Editing a nanobody against a Paenibacillus nuclear transport factor 2 family protein

Target sequence: MVDVQLFLRRYNEVWNEPDAERRRRRIAELWTEEGAHYMETNAFVGHVAIEDRIRSTYERYVGTGEYIFEIDSSFNYHHDAVRLRWFMVPQSGGNVVAAGTVFILLDQYGRIQTDYQFSDAI

Starting nanobody, numbered sequentially along the chain: QVQLVESGGGLVQAGGSLRLSCAASGYTFSIYDMGWFRQAPGKEREGVAAMDLFLDILLYADSVKGRFTISRDKGKNTVYLQMDSLKPEDTATYYCAASTNPTRALVFDHWGQGTQVTVSS

All structures and binding outcomes here are computed predictions, not measurements.

1. Does L55M + L59T retain, exceed or fall short of the predicted binding of the incumbent, the best design so far? It retains it, so the starting design stays. In CDR2, L55 packs on target Y61 and makes a backbone hydrogen bond to S119, whereas M55 lies against target S56 and T57. T59 sits closer to target V97 than the leucine does, but binder F54 loses touch with target R53 and S56. The gains and losses seem to cancel.

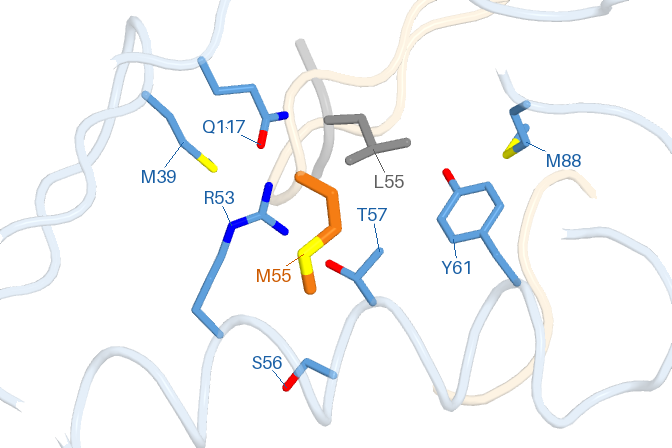
L55M near target S56, T57 and Y61, with the old side chain gray, the new one orange and target residues blue. Throughout, dashed lines are the polar contacts of just the one model drawn; only those that persist from model to model count as bonds in the text.

2. Suppose you are deciding whether to order Y32F + F54W: is it predicted to bind better or worse than the incumbent? Far worse. Y32, in CDR1, rests on target R60, and F54 lies along the target helix from R53 to Y61. The variant has no reliable placement on the target, so the missing hydroxyl and the larger ring cannot be judged separately.

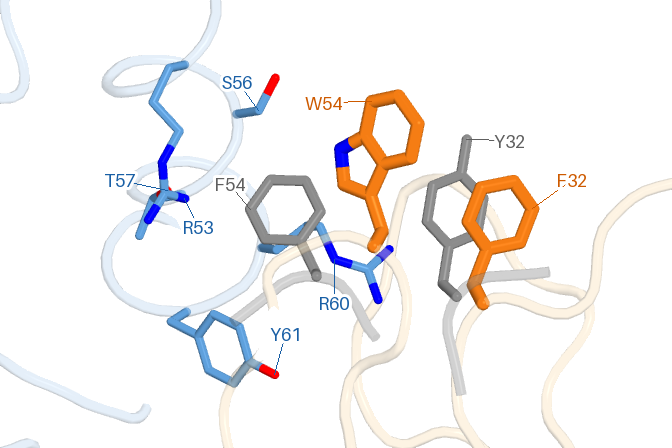
F54W and Y32F with target R53, S56, T57, R60 and Y61.

3. Could Y32F + T103P cost the binder some of its grip? Yes, the predicted grip loosens greatly, and the binding geometry is again uncertain. T103, in CDR3, only grazes target E59, R60 and T64, but proline could constrain the loop. Y32F, which removes the hydroxyl from a ring resting on target R60, is shared with step 2 and is a suspect, though it is never tested alone.

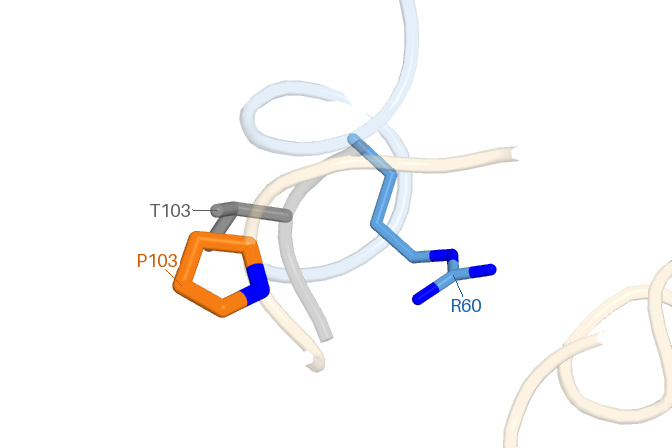
T103P beside target R60.

4. Relative to the incumbent, is L55R + I57L + R104P a tighter or a looser binder? Much looser in the prediction, with no dependable pose. The edits put a charge where L55 meets target Y61, reshape the side chain touching target A98, and remove the salt bridge from binder R104 to target E66. Any of these could be responsible.

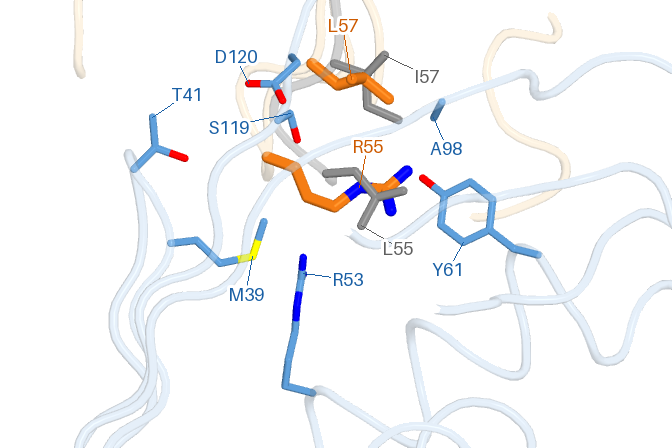
L55R and I57L laid onto the earlier design's pose, near target M39, Y61 and A98.

5. Does L55S retain, exceed or fall short of the incumbent's predicted binding? It far exceeds it and becomes the incumbent. The leucine's contacts with target Y61 and S119 give way to a backbone hydrogen bond with target Q117. Binder I57 now packs on target Y61 and F69, while binder F54 trades several helix contacts for a backbone hydrogen bond to target N42. A small side chain probably lets CDR2 settle in a way that leucine and methionine do not.

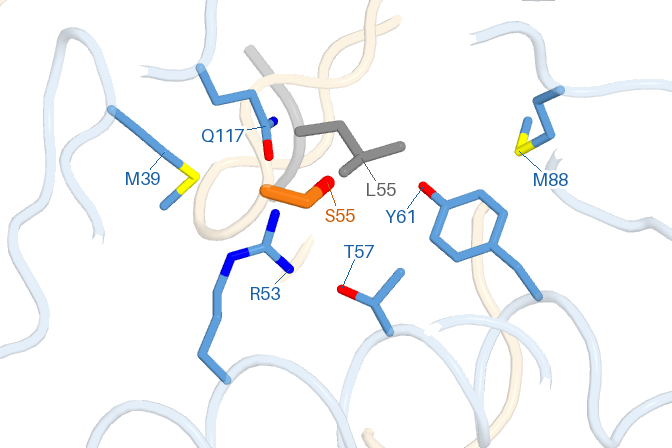
L55S with target M39, Y61, M88 and Q117.

6. Thinking of ordering Y32N, should you expect better or worse binding? Worse; predicted binding drops. The tyrosine lies against target R60, which the shorter asparagine hardly reaches. An aromatic face is a good partner for arginine, and losing it plausibly explains the drop.

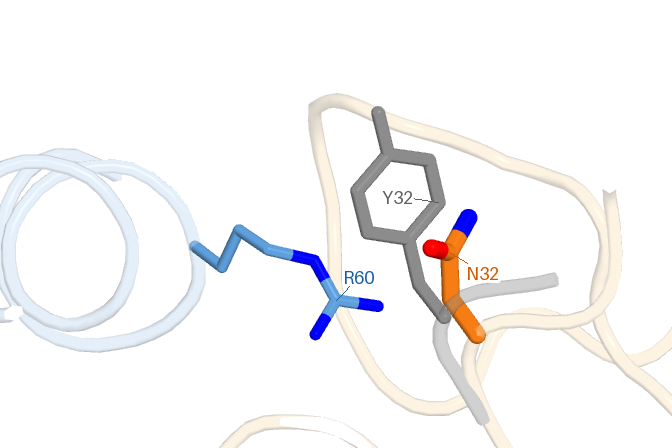
Y32N next to target R60.

7. Could L106Y weaken the binder's hold? No, the predicted hold stays about as before, and the edit is not kept. L106, in CDR3, only brushes target R60 and Y61, while the tyrosine packs on Y61 and hydrogen-bonds to it. The contacts do not explain why this brings no clear gain.

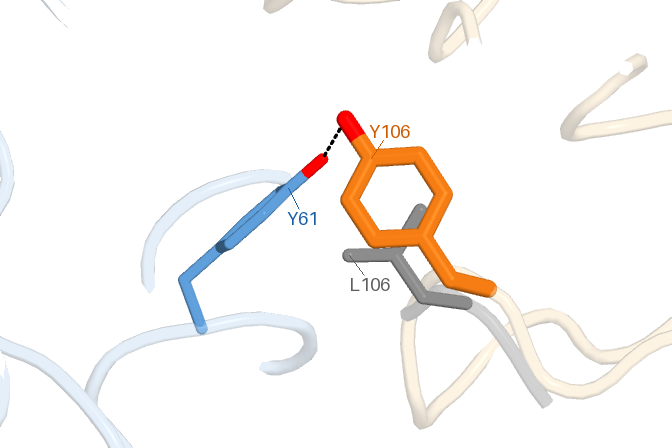
L106Y next to target Y61.

8. Is D56W tighter or looser than the incumbent? It is predicted to be far looser. D56 hydrogen-bonds to the target loop at E40 and T41. Tryptophan instead lies among target Y61, F69, W86 and M88, and the pose shifts. The binder loses the salt bridge from D52 to target R60, along with the backbone hydrogen bonds from F54 to target N42 and S55 to target Q117. The new hydrophobic packing apparently cannot repay those polar anchors.

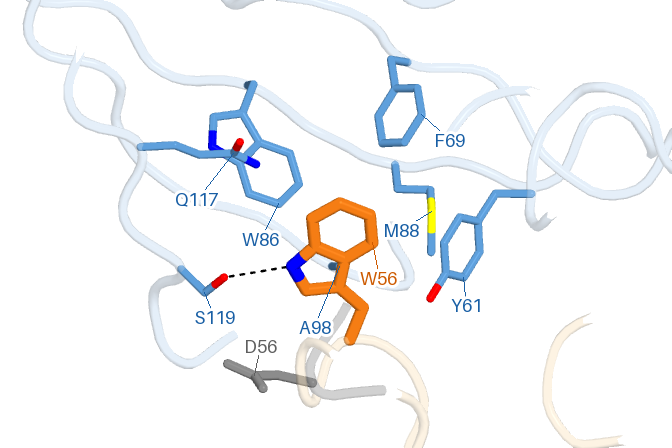
D56W with target Y61, F69, W86 and M88, the old binder laid onto the new pose.

9. Does F54L + T103K + L106Y match, exceed or fall short of the incumbent? It exceeds it in predicted binding, and all three edits carry forward. L54 keeps the backbone hydrogen bond to target N42 and adds packing on target F44 and R53. K103 stays as peripheral as the threonine, and Y106 engages target Y61 as in step 7. Since L106Y alone changes little, a better fit at binder position 54 is a plausible cause, but it is not isolated.

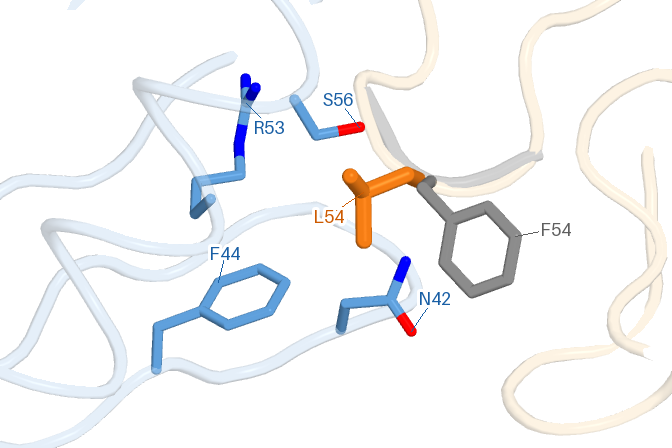
F54L with target N42, F44, R53 and S56.

10. If you order N101S + R104Y + Y106F, should you expect better or worse binding? Worse, by the prediction. S101 preserves a backbone hydrogen bond to target R60. Y104 gains one too, but gives up the arginine's salt bridge to target E66 and its packing on T64. F106 still touches target Y61 but has no hydroxyl to bond with it. The polar losses may matter, as may binder Y32 slipping off target R60.

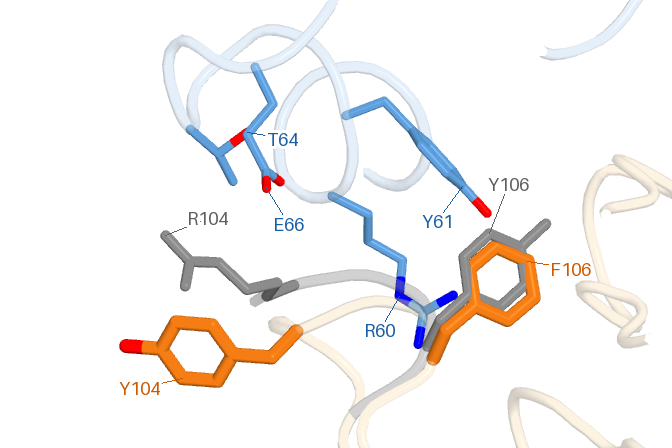
R104Y and Y106F with target R60, Y61, T64 and E66.

11. Could N101S + P102F cost the binder some grip? Yes, the modelled grip loosens. Where proline scarcely meets target R60, F102 packs on target S56, E59 and R60 and makes a backbone hydrogen bond to R60. However, position 101 loses its own bond to that arginine, and binder Y32, L54 and R104 all shed packing. The bulky ring may gain its contacts at its neighbours' expense.

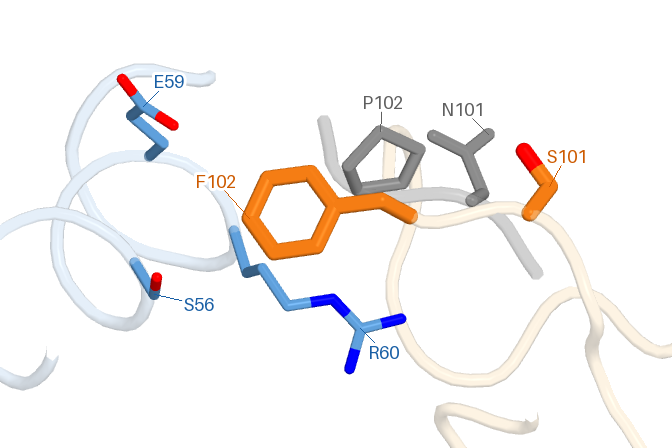
P102F and N101S with target S56, E59 and R60.

12. Is S55L a tighter or a looser binder than the incumbent? Looser, as computed. The restored leucine packs on target Y61, F69 and M88, but the bond to target Q117 goes. So do the salt bridge from binder D52 to target R60 and the backbone hydrogen bond from binder L53 to target N42. This reversal supports the inference from step 5 that bulk here displaces CDR2.

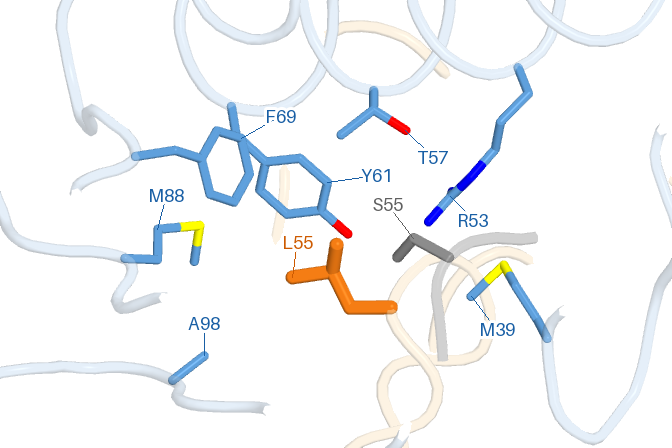
S55L with target Y61, F69 and M88.

13. Does I57F + K103I retain, exceed or fall short of the incumbent's predicted binding? It falls far short. I57 already packs on target Y61, F69 and M88, and phenylalanine extends this to T57 and W86, while I103 remains marginal. Elsewhere, binder R104 loses its salt bridge to target E66 and binder Y32 leaves target R60. Overfilling the hydrophobic patch could be the cause, though K103I may contribute.

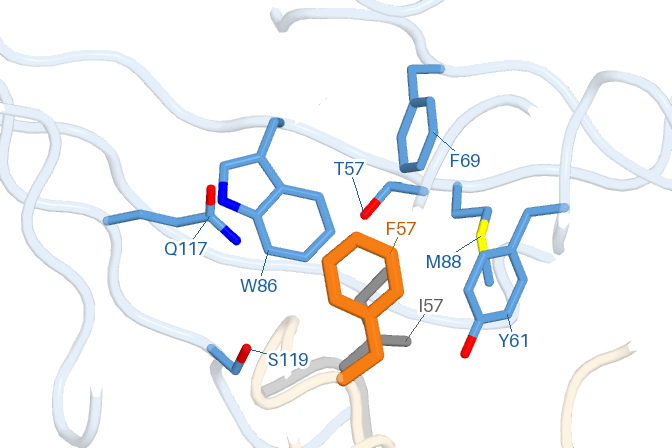
I57F with target T57, Y61, F69, W86 and M88.

14. Before ordering D33W + L59W + R104W, would you expect better or worse binding? The prediction is far worse, with no trustworthy pose. The edits remove the salt bridges from binder D33 to target R60 and from binder R104 to target E66, and add bulk beside target V97. Tryptophan cannot replace either charge, but the blame cannot be divided.

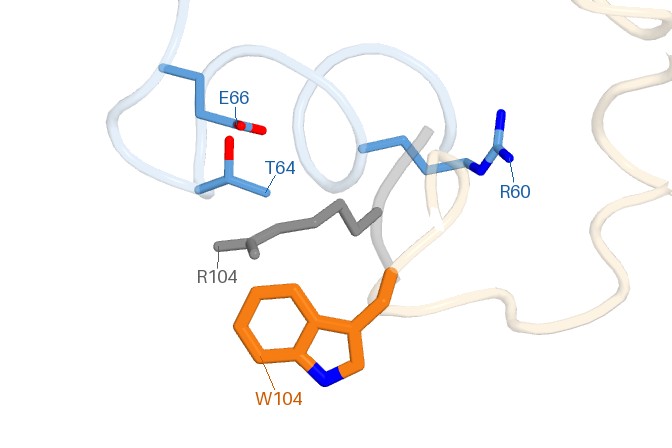
R104W laid onto the earlier design's pose, with target R60, T64 and E66.

15. Could Y32R cost the binder some of its hold? Yes, the predicted hold weakens. Like tyrosine, R32 packs on target R60, and it adds a hydrogen bond to target S56, but it brings two positive charges together. Binder A105 also loses its backbone bond to R60. Repulsion is a likely factor, and together with step 6 this suggests that the aromatic ring matters.

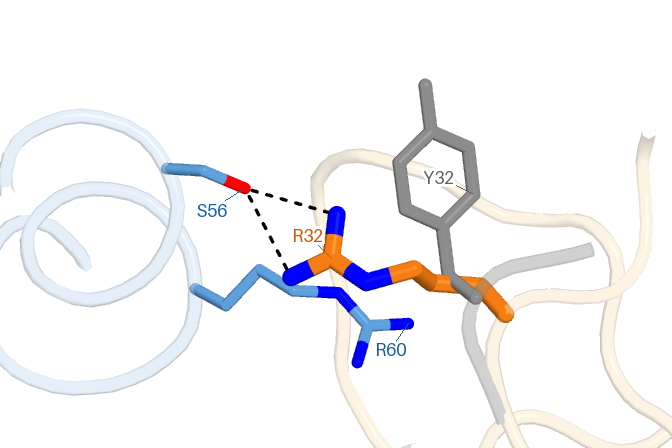
Y32R with target S56 and R60.

16. Relative to the incumbent, is S99D tighter or looser? Neither; predicted affinity is about the same, and the incumbent stays. S99, in CDR3, hardly reaches target R60, whereas aspartate forms a salt bridge with it. That arginine already pairs with binder D33 and D52, so another acid may have little to add.

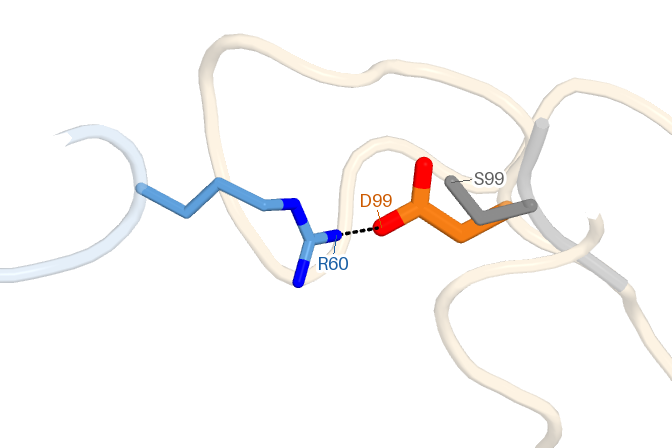
S99D beside target R60.

17. Does D56E + P102S retain, exceed or fall short of the incumbent's predicted binding? It exceeds it, and both edits carry forward. E56 keeps the aspartate's contacts with target M39, E40, T41 and S119, packs more fully along that loop, and adds hydrogen bonds to target N42. S102 makes a backbone hydrogen bond to target R60 that the incumbent's proline lacks. Longer reach and a freer CDR3 backbone could each help; neither edit is tested alone.

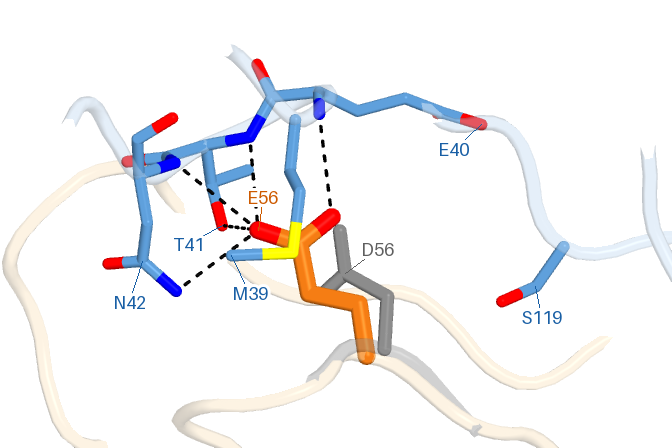
D56E with target M39, E40, T41, N42 and S119.

18. You are weighing an order for D52R + S55H + L59R: is it expected to bind better or worse? Far worse, and its placement is unreliable. D52 forms a salt bridge with target R60 and a hydrogen bond with Y61, so arginine reverses a well-matched charge. Histidine enlarges the serine that bonds to target Q117, and R59 puts a charge where leucine meets target V97. All three are plausible liabilities.

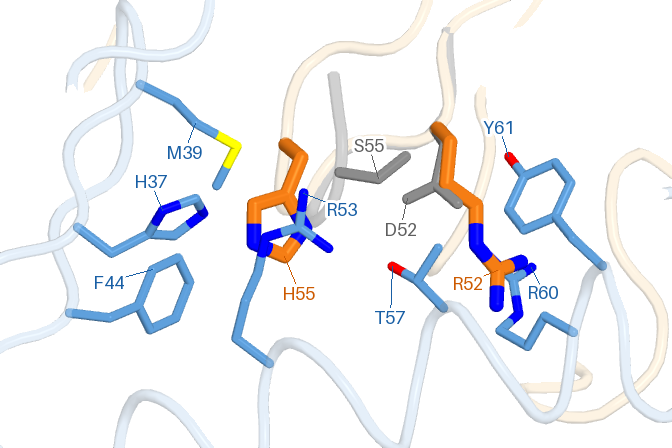
S55H and D52R laid onto the earlier design's pose, near target M39, R60 and Y61.

The best design overall comes from step 17 and carries F54L + L55S + D56E + P102S + T103K + L106Y. It is predicted to bind far better than the starting design, with a confidently modelled interface.

Final sequence: QVQLVESGGGLVQAGGSLRLSCAASGYTFSIYDMGWFRQAPGKEREGVAAMDLLSEILLYADSVKGRFTISRDKGKNTVYLQMDSLKPEDTATYYCAASTNSKRAYVFDHWGQGTQVTVSS

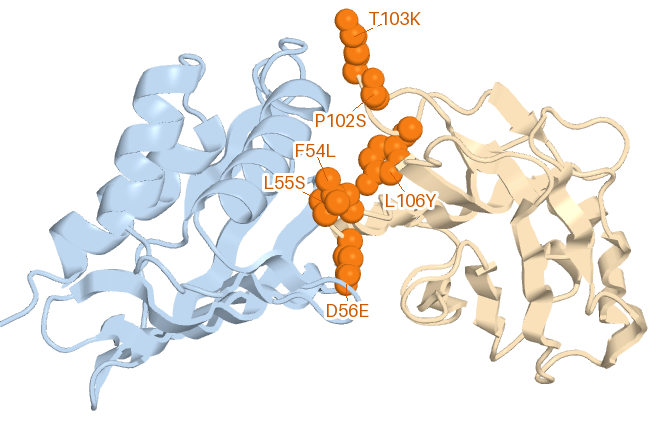
The final complex, with the target pale blue, the binder pale orange and side chains that differ from the start as orange spheres.

The predictions favor a binder that surrounds target R60 and Y61. Its aromatic Y32, acidic D33 and D52, and the CDR3 backbone at 101, 102 and 105 hold the arginine, while D52 and Y106 hydrogen-bond to the tyrosine. Nearby, positively charged binder R104 pairs with target E66.

In CDR2, the clearest preference is for a small serine at 55, whose backbone bond reaches target Q117. The favored design also has leucine at 54 against target F44, a hydrogen-bonding acid at 56 for the target loop from E40 to N42, and a moderately sized isoleucine at 57 against target Y61, F69 and M88.

The predictions argue against bulk at binder positions 55 and 56 and against positive charge facing target R60. Less firmly, since those edits come in groups, they disfavor large rings at 57 and 102 and giving up existing salt bridges. Extra contacts tend to help only when the polar anchors stay in place.